# Side-chain replacements in a minibinder against nucleoside 2-deoxyribosyltransferase

Target, nucleoside 2-deoxyribosyltransferase from Bacillota: MKVYIASKYIAHKKINNEIYQALKNNGIDAFLPETINNNATDKENMLLVSEKCFSEIEICDIILAVCPFGKSVSCEIGYAIALKKKYFPNKKIIALNIDFKEEAMLYPYIDISVNGISELISVLKSIV

Starting minibinder, 83 residues: SKKLPPKGRKEYDEALAELIAILKKAGLKESEYKAMPLPDKFEKAMRAAHNKIMAAYRSGRISEAELRRLVRLALRMSFIANQ

Helices 3 and 4 of the binder faced a target site of mixed chemistry. The target's E51, E56, E58 and D61 formed an acidic stretch around I59, with K2 nearby, while its K84, K85 and K86 led into the aromatic Y87 and F88 and a loop bearing P89 and N90.

All structures and binding outcomes described here were computed, not measured. Each round tested one replacement on the running best, initially the starting design.

## Round 1: V71K

V71K put lysine in place of a helix 4 valine that rested against target E58, I59 and F88. Were the binder to take on this replacement, the predicted result would be a large loss of binding. The variant could not be placed reliably on the target. A long, charged side chain was probably hard to accommodate beside the nonpolar I59 and F88.

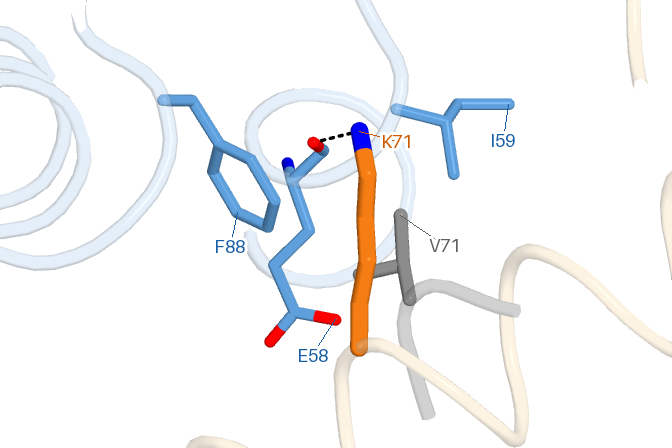
V71K, with the old side chain in gray, the new one in orange and target E58, I59 and F88 in blue. Dashes in these pictures mark polar contacts in a single prediction; the text follows the consensus of the predictions, so the two can differ.

## Round 2: E64L

E64L removed a helix 4 glutamate that formed a salt bridge with target K2, touched I59 and lay near the like-charged D29. The variant was predicted to bind less avidly than the running best. No dependable model of the complex emerged, but losing the charge pair with K2 may have cost more than any relief of repulsion returned.

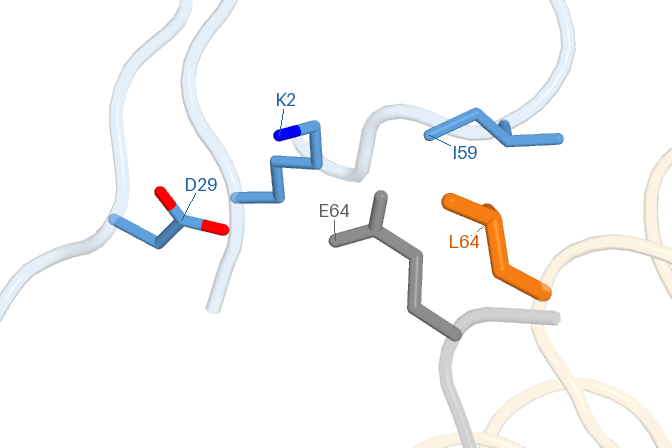
E64L with target K2, D29 and I59.

## Round 3: Y57R

Y57R exchanged a helix 3 tyrosine, which only grazed target K2 and D29, for arginine. With this replacement, the binder was modelled to bind far more tightly, and it became the running best. The arginine held no stable contact, although binder A74 now met target Y87. The contacts did not readily explain so large a gain; a flexible, charged residue may have suited this polar edge better than an aromatic ring.

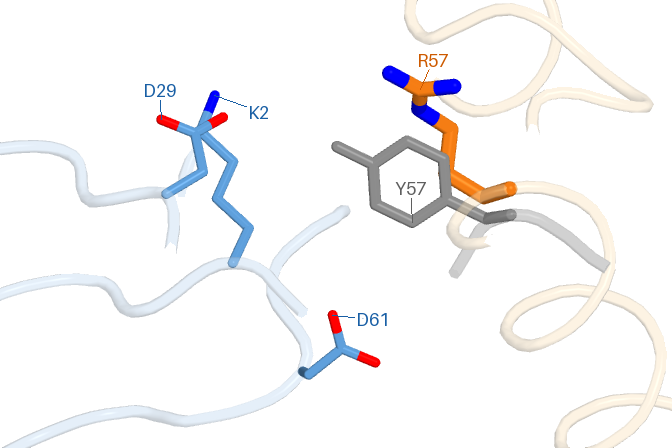
Y57R with target K2, D29 and D61.

## Round 4: F42I

F42I replaced a helix 3 phenylalanine that leaned on target Y87. Adopting it would be expected to weaken binding. Isoleucine made no lasting contact, and binder S78 lost its hydrogen bond to Y87. The ring may have helped to seat that tyrosine, a role for which new contacts elsewhere, such as binder M46 against target F88, apparently did not compensate.

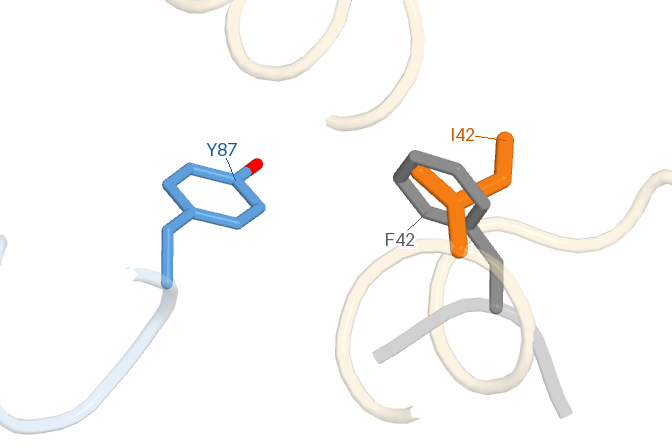
F42I with target Y87.

## Round 5: S78T

S78T added a methyl group to a helix 4 serine that touched and hydrogen-bonded to target Y87. The variant was expected to bind about as well as the running best and was not carried forward. Threonine preserved both interactions, suggesting that either small hydroxyl-bearing side chain could serve.

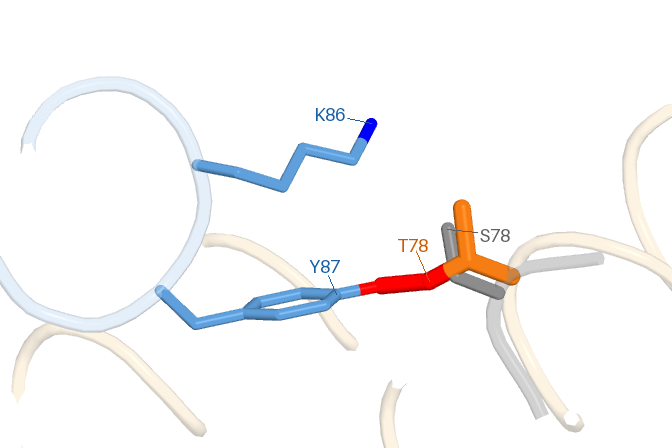
S78T with target K86 and Y87.

## Round 6: E43V

E43V replaced a helix 3 glutamate that lay against target K86 and Y87 and formed a salt bridge with K86. Computed binding was much like that of the running best, and the glutamate was retained. Valine still touched K86, and binder R47 gained a hydrogen bond to that residue's backbone. This may have offset the loss of the salt bridge and of some packing around target Y87.

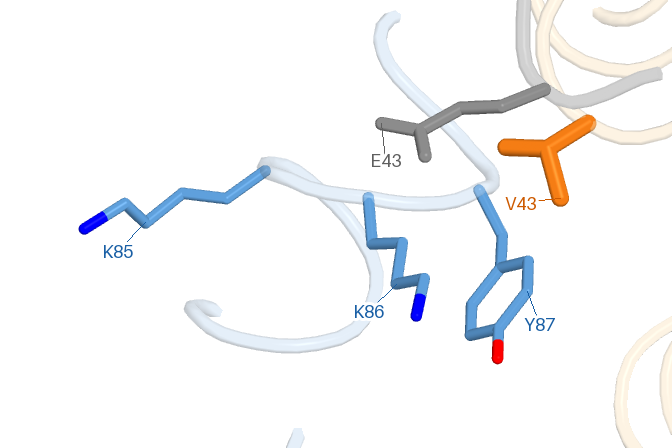
E43V with target K85, K86 and Y87.

## Round 7: L67Y

L67Y introduced tyrosine where a helix 4 leucine sat against target I59. Were the binder to carry it, predicted binding would fall sharply. The tyrosine scarcely reached I59, and the salt bridges from binder R58 to target D61 and binder E64 to target K2 disappeared, despite gains elsewhere. The larger, rigid ring probably fitted poorly and shifted its neighbors.

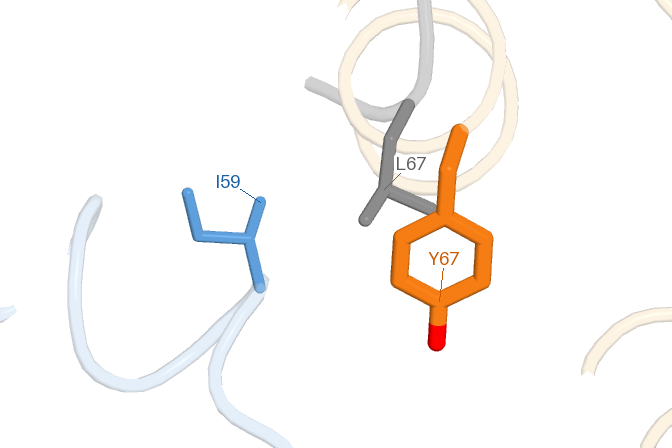
L67Y with target I59.

## Round 8: E64D

E64D shortened the helix 4 acid that paired with target K2, touched I59 and sat near the acidic D29 and E56. The variant was predicted to bind more avidly and became the running best, now carrying Y57R and E64D.

Aspartate kept the K2 and I59 contacts without the close approach to like charges. Salt bridges also appeared from binder R57 to target D61 and from binder R72 to target E51. Taken with E64L, this suggested that the negative charge was useful, and that a shorter side chain delivered it with less repulsion.

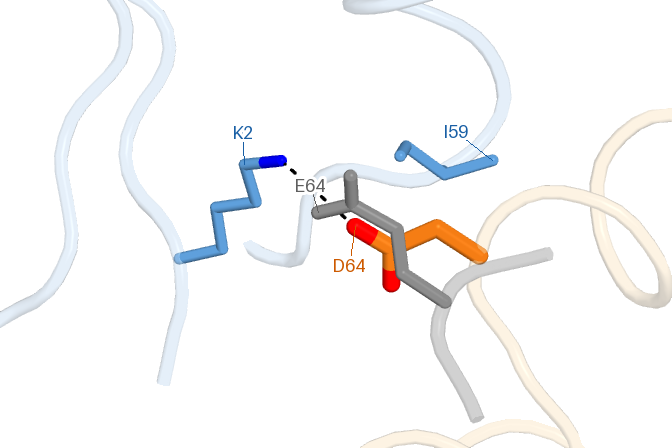
E64D with target K2 and I59.

## Round 9: A74G

A74G removed the methyl group of a helix 4 alanine that met target Y87 through packing and a backbone hydrogen bond. With glycine, the binder was modelled to bind far more loosely. The hydrogen bond survived, but the packing did not. The lost nonpolar surface and glycine's tendency to destabilize helices could both have contributed.

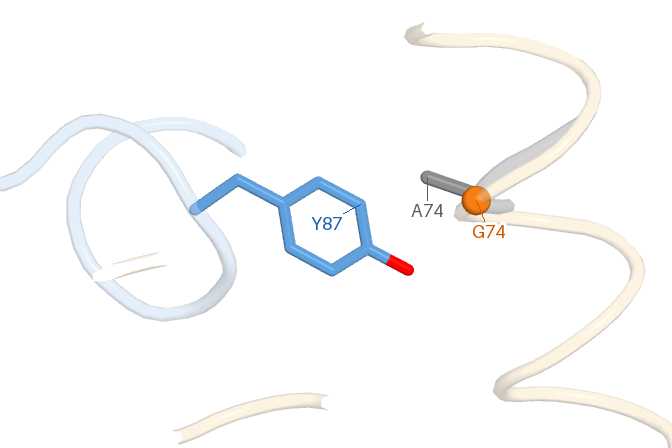
A74G with target Y87.

## Round 10: R57F

R57F replaced the helix 3 arginine, by now paired with target D61, with phenylalanine. Taking it on would bring a large predicted loss of binding. The ring lay against target K2, the D61 pairing was gone, and binder D64 no longer touched target I59. Both aromatic residues tried here fared far worse than arginine, consistent with a preference for positive charge near the target's acids.

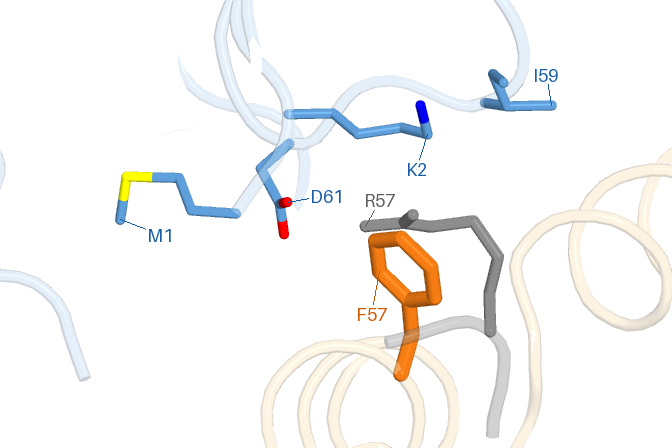
R57F with target M1, K2, I59 and D61.

## Round 11: E43Q

E43Q neutralized the helix 3 glutamate that touched target K86 and paired with its charge. The variant was expected to bind far less avidly than the running best. Glutamine hydrogen-bonded to K86 and also touched Y87, but binder L75 and S78 lost their hydrogen bonds to that tyrosine. Since uncharged valine had been tolerated, albeit before E64D, the missing salt bridge seemed an incomplete explanation.

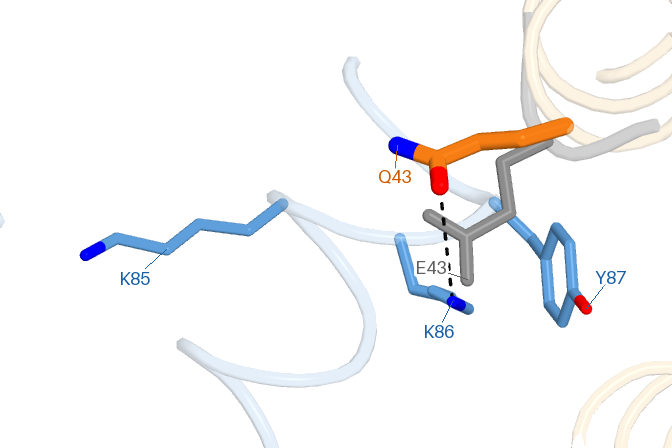
E43Q with target K85, K86 and Y87.

## Round 12: E43P

E43P put proline in place of the same glutamate, the salt-bridge partner of target K86. For this replacement, computed binding was far looser. Proline touched target Y87 instead of K86, and the backbone hydrogen bond from binder L75 to Y87 was lost. Because proline lacks a backbone amide hydrogen, it may also have distorted helix 3.

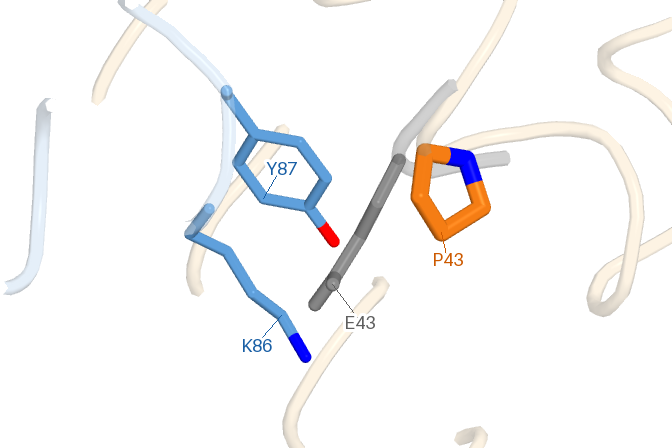
E43P with target K86 and Y87.

## Round 13: R47N

R47N shortened a helix 3 arginine that hydrogen-bonded to the backbone of target K85 and stretched across K86, Y87 and P89. Were it adopted, the expected result would be a loss of binding. Asparagine found a hydrogen bond to the Y87 backbone but kept only the packing against P89. The arginine's length probably mattered for covering this surface.

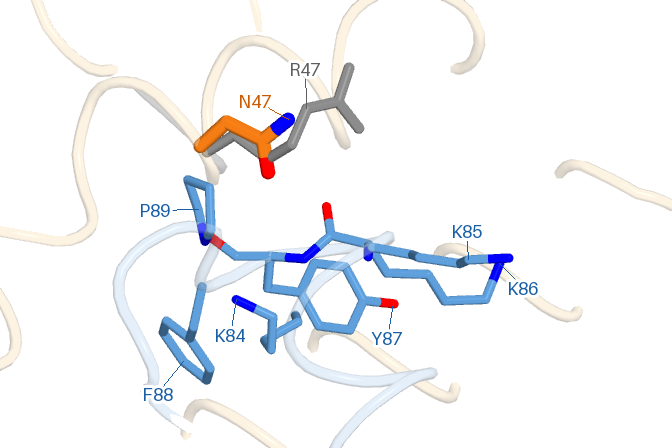
R47N with target residues K84 through P89.

## Round 14: L75V

L75V replaced a helix 4 leucine that rested on target Y87 and made a backbone hydrogen bond to it. The variant was predicted to bind less avidly than the running best. Valine only brushed Y87, and binder R68 and R72 lost their salt bridges to target E56 and E58, respectively. The shorter, β-branched side chain probably lacked the necessary reach.

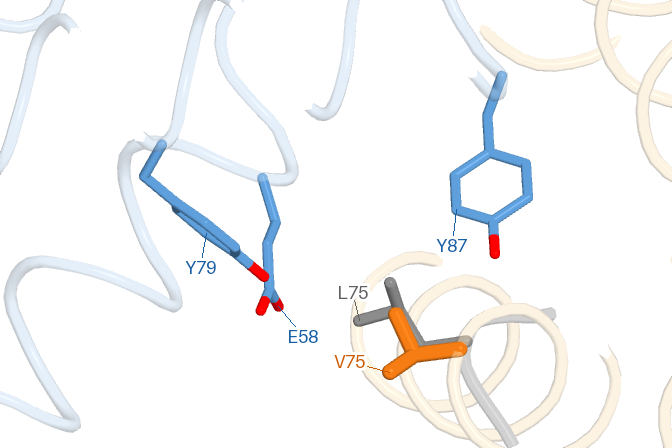
L75V with target E58, Y79 and Y87.

## Round 15: R58P

R58P substituted proline for a helix 3 arginine that formed a salt bridge with target D61. The resulting binder was modelled to hold the target far more loosely. Proline made no persistent contact, and binder R57 also lost its pairing with D61. Removal of the charge and disruption of the helix were both plausible causes, which this replacement could not separate.

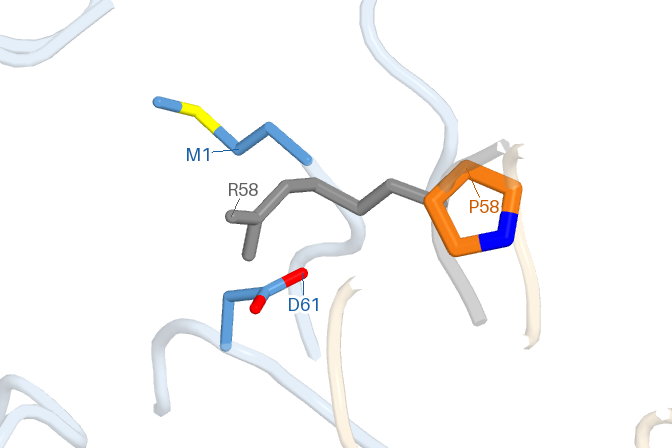
R58P with target M1 and D61.

## Round 16: R72A

R72A truncated a helix 4 arginine that formed salt bridges with target E51 and E58 and a hydrogen bond with S55. Were the binder to take it on, predicted binding would be essentially unchanged, and the arginine was kept. Alanine had no steady hold on the target. The arginine's polar contacts may have been worth little overall, as often happens when water competes for the same groups.

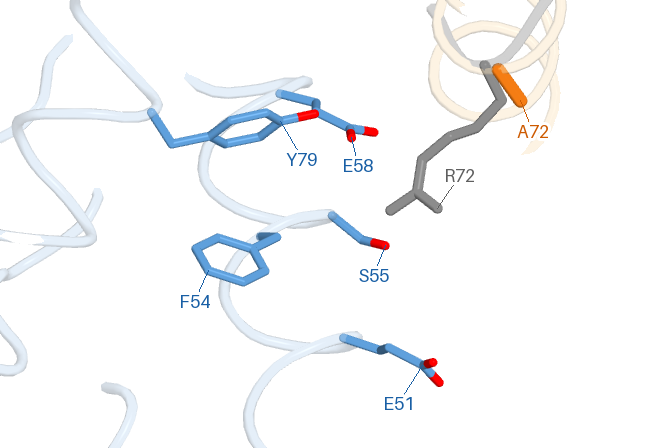
R72A with target E51, F54, S55, E58 and Y79.

## Round 17: E43K

E43K reversed the charge of the helix 3 glutamate paired with target K86. The variant was expected to bind less avidly than the running best. Lysine lay against K86 and Y87, while binder A74 and L75 lost their backbone hydrogen bonds to that tyrosine. Reversal cost less than neutralization with glutamine, again suggesting that charge alone did not govern this position.

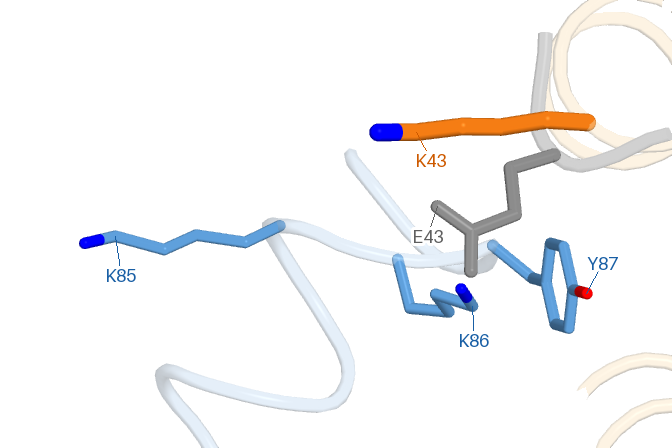
E43K with target K85, K86 and Y87.

## Round 18: E43L

E43L placed leucine where the helix 3 glutamate touched and paired with target K86. With leucine, computed binding was far looser. The binder's placement was too uncertain for contacts to be assigned, leaving the contrast with the similarly nonpolar valine unexplained.

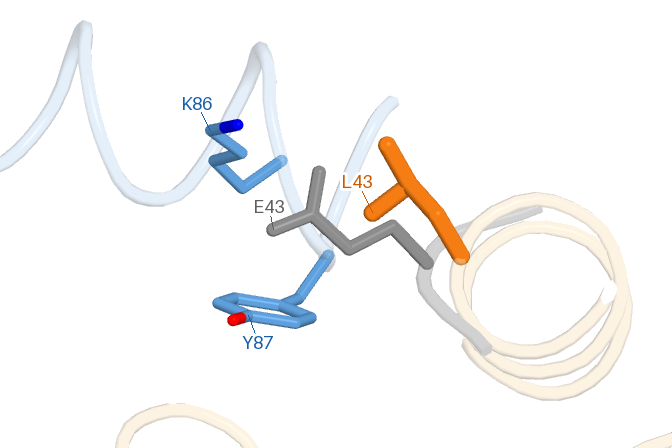
E43L with target K86 and Y87.

## Round 19: M54V

M54V replaced a helix 3 methionine that lay against target F88. Adopting it would be expected to cause a large loss of binding. Valine no longer reached F88 and only skimmed target D61. Methionine's long, flexible side chain probably filled a space beside the ring that valine could not.

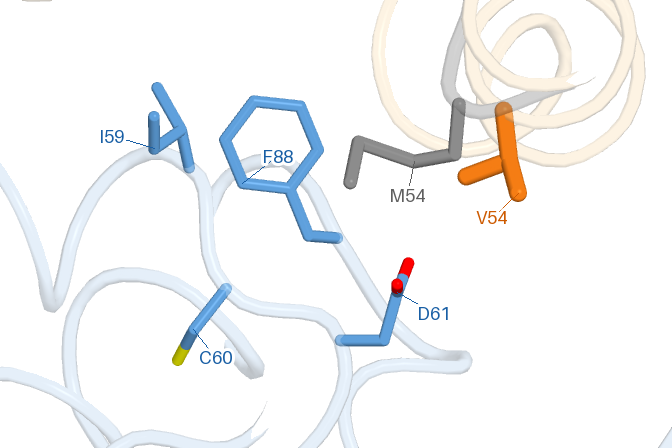
M54V with target I59, C60, D61 and F88.

## The overall best design

The best design carried Y57R and E64D and was predicted to bind far better than the start, with a confidently modelled interface.

Its sequence: SKKLPPKGRKEYDEALAELIAILKKAGLKESEYKAMPLPDKFEKAMRAAHNKIMAARRSGRISDAELRRLVRLALRMSFIANQ

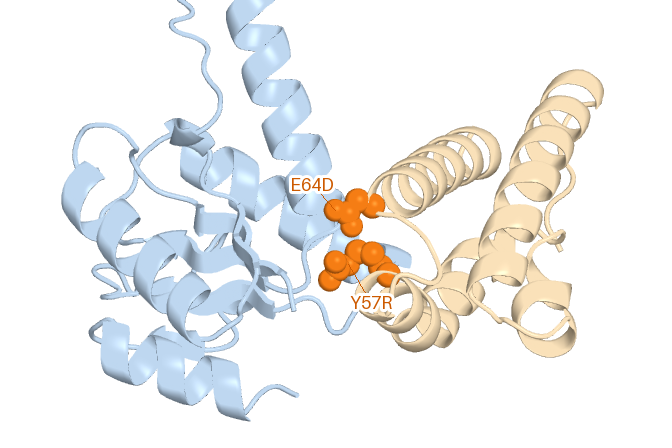
The whole final complex, with the target in pale blue, the binder in pale orange and the Y57R and E64D side chains as orange spheres.

## What this target wants from a binder

The predictions favored closely fitted nonpolar side chains over target I59, Y87 and F88. On the binder, these were M54 and V71 against F88, L67 against I59, and A74 and L75 against Y87, with phenylalanine preferred to isoleucine at position 42.

Around that core, they favored complementary charge with suitable reach: arginines at binder positions 57 and 58 facing target D61, aspartate at 64 facing target K2, and a long arginine at 47 spanning the target surface from K85 to P89. Glutamate was the safest choice at binder position 43, matched only by valine on an earlier background. Position 78 accepted serine or threonine, and position 72 tolerated alanine.

The changes to avoid in the binder, according to these predictions, were lysine at 71, a bulky ring at 67, aromatic residues at 57, loss of the acid at 64, shorter side chains at 47, 54 or 75, and proline or glycine at the helical positions where they were tried.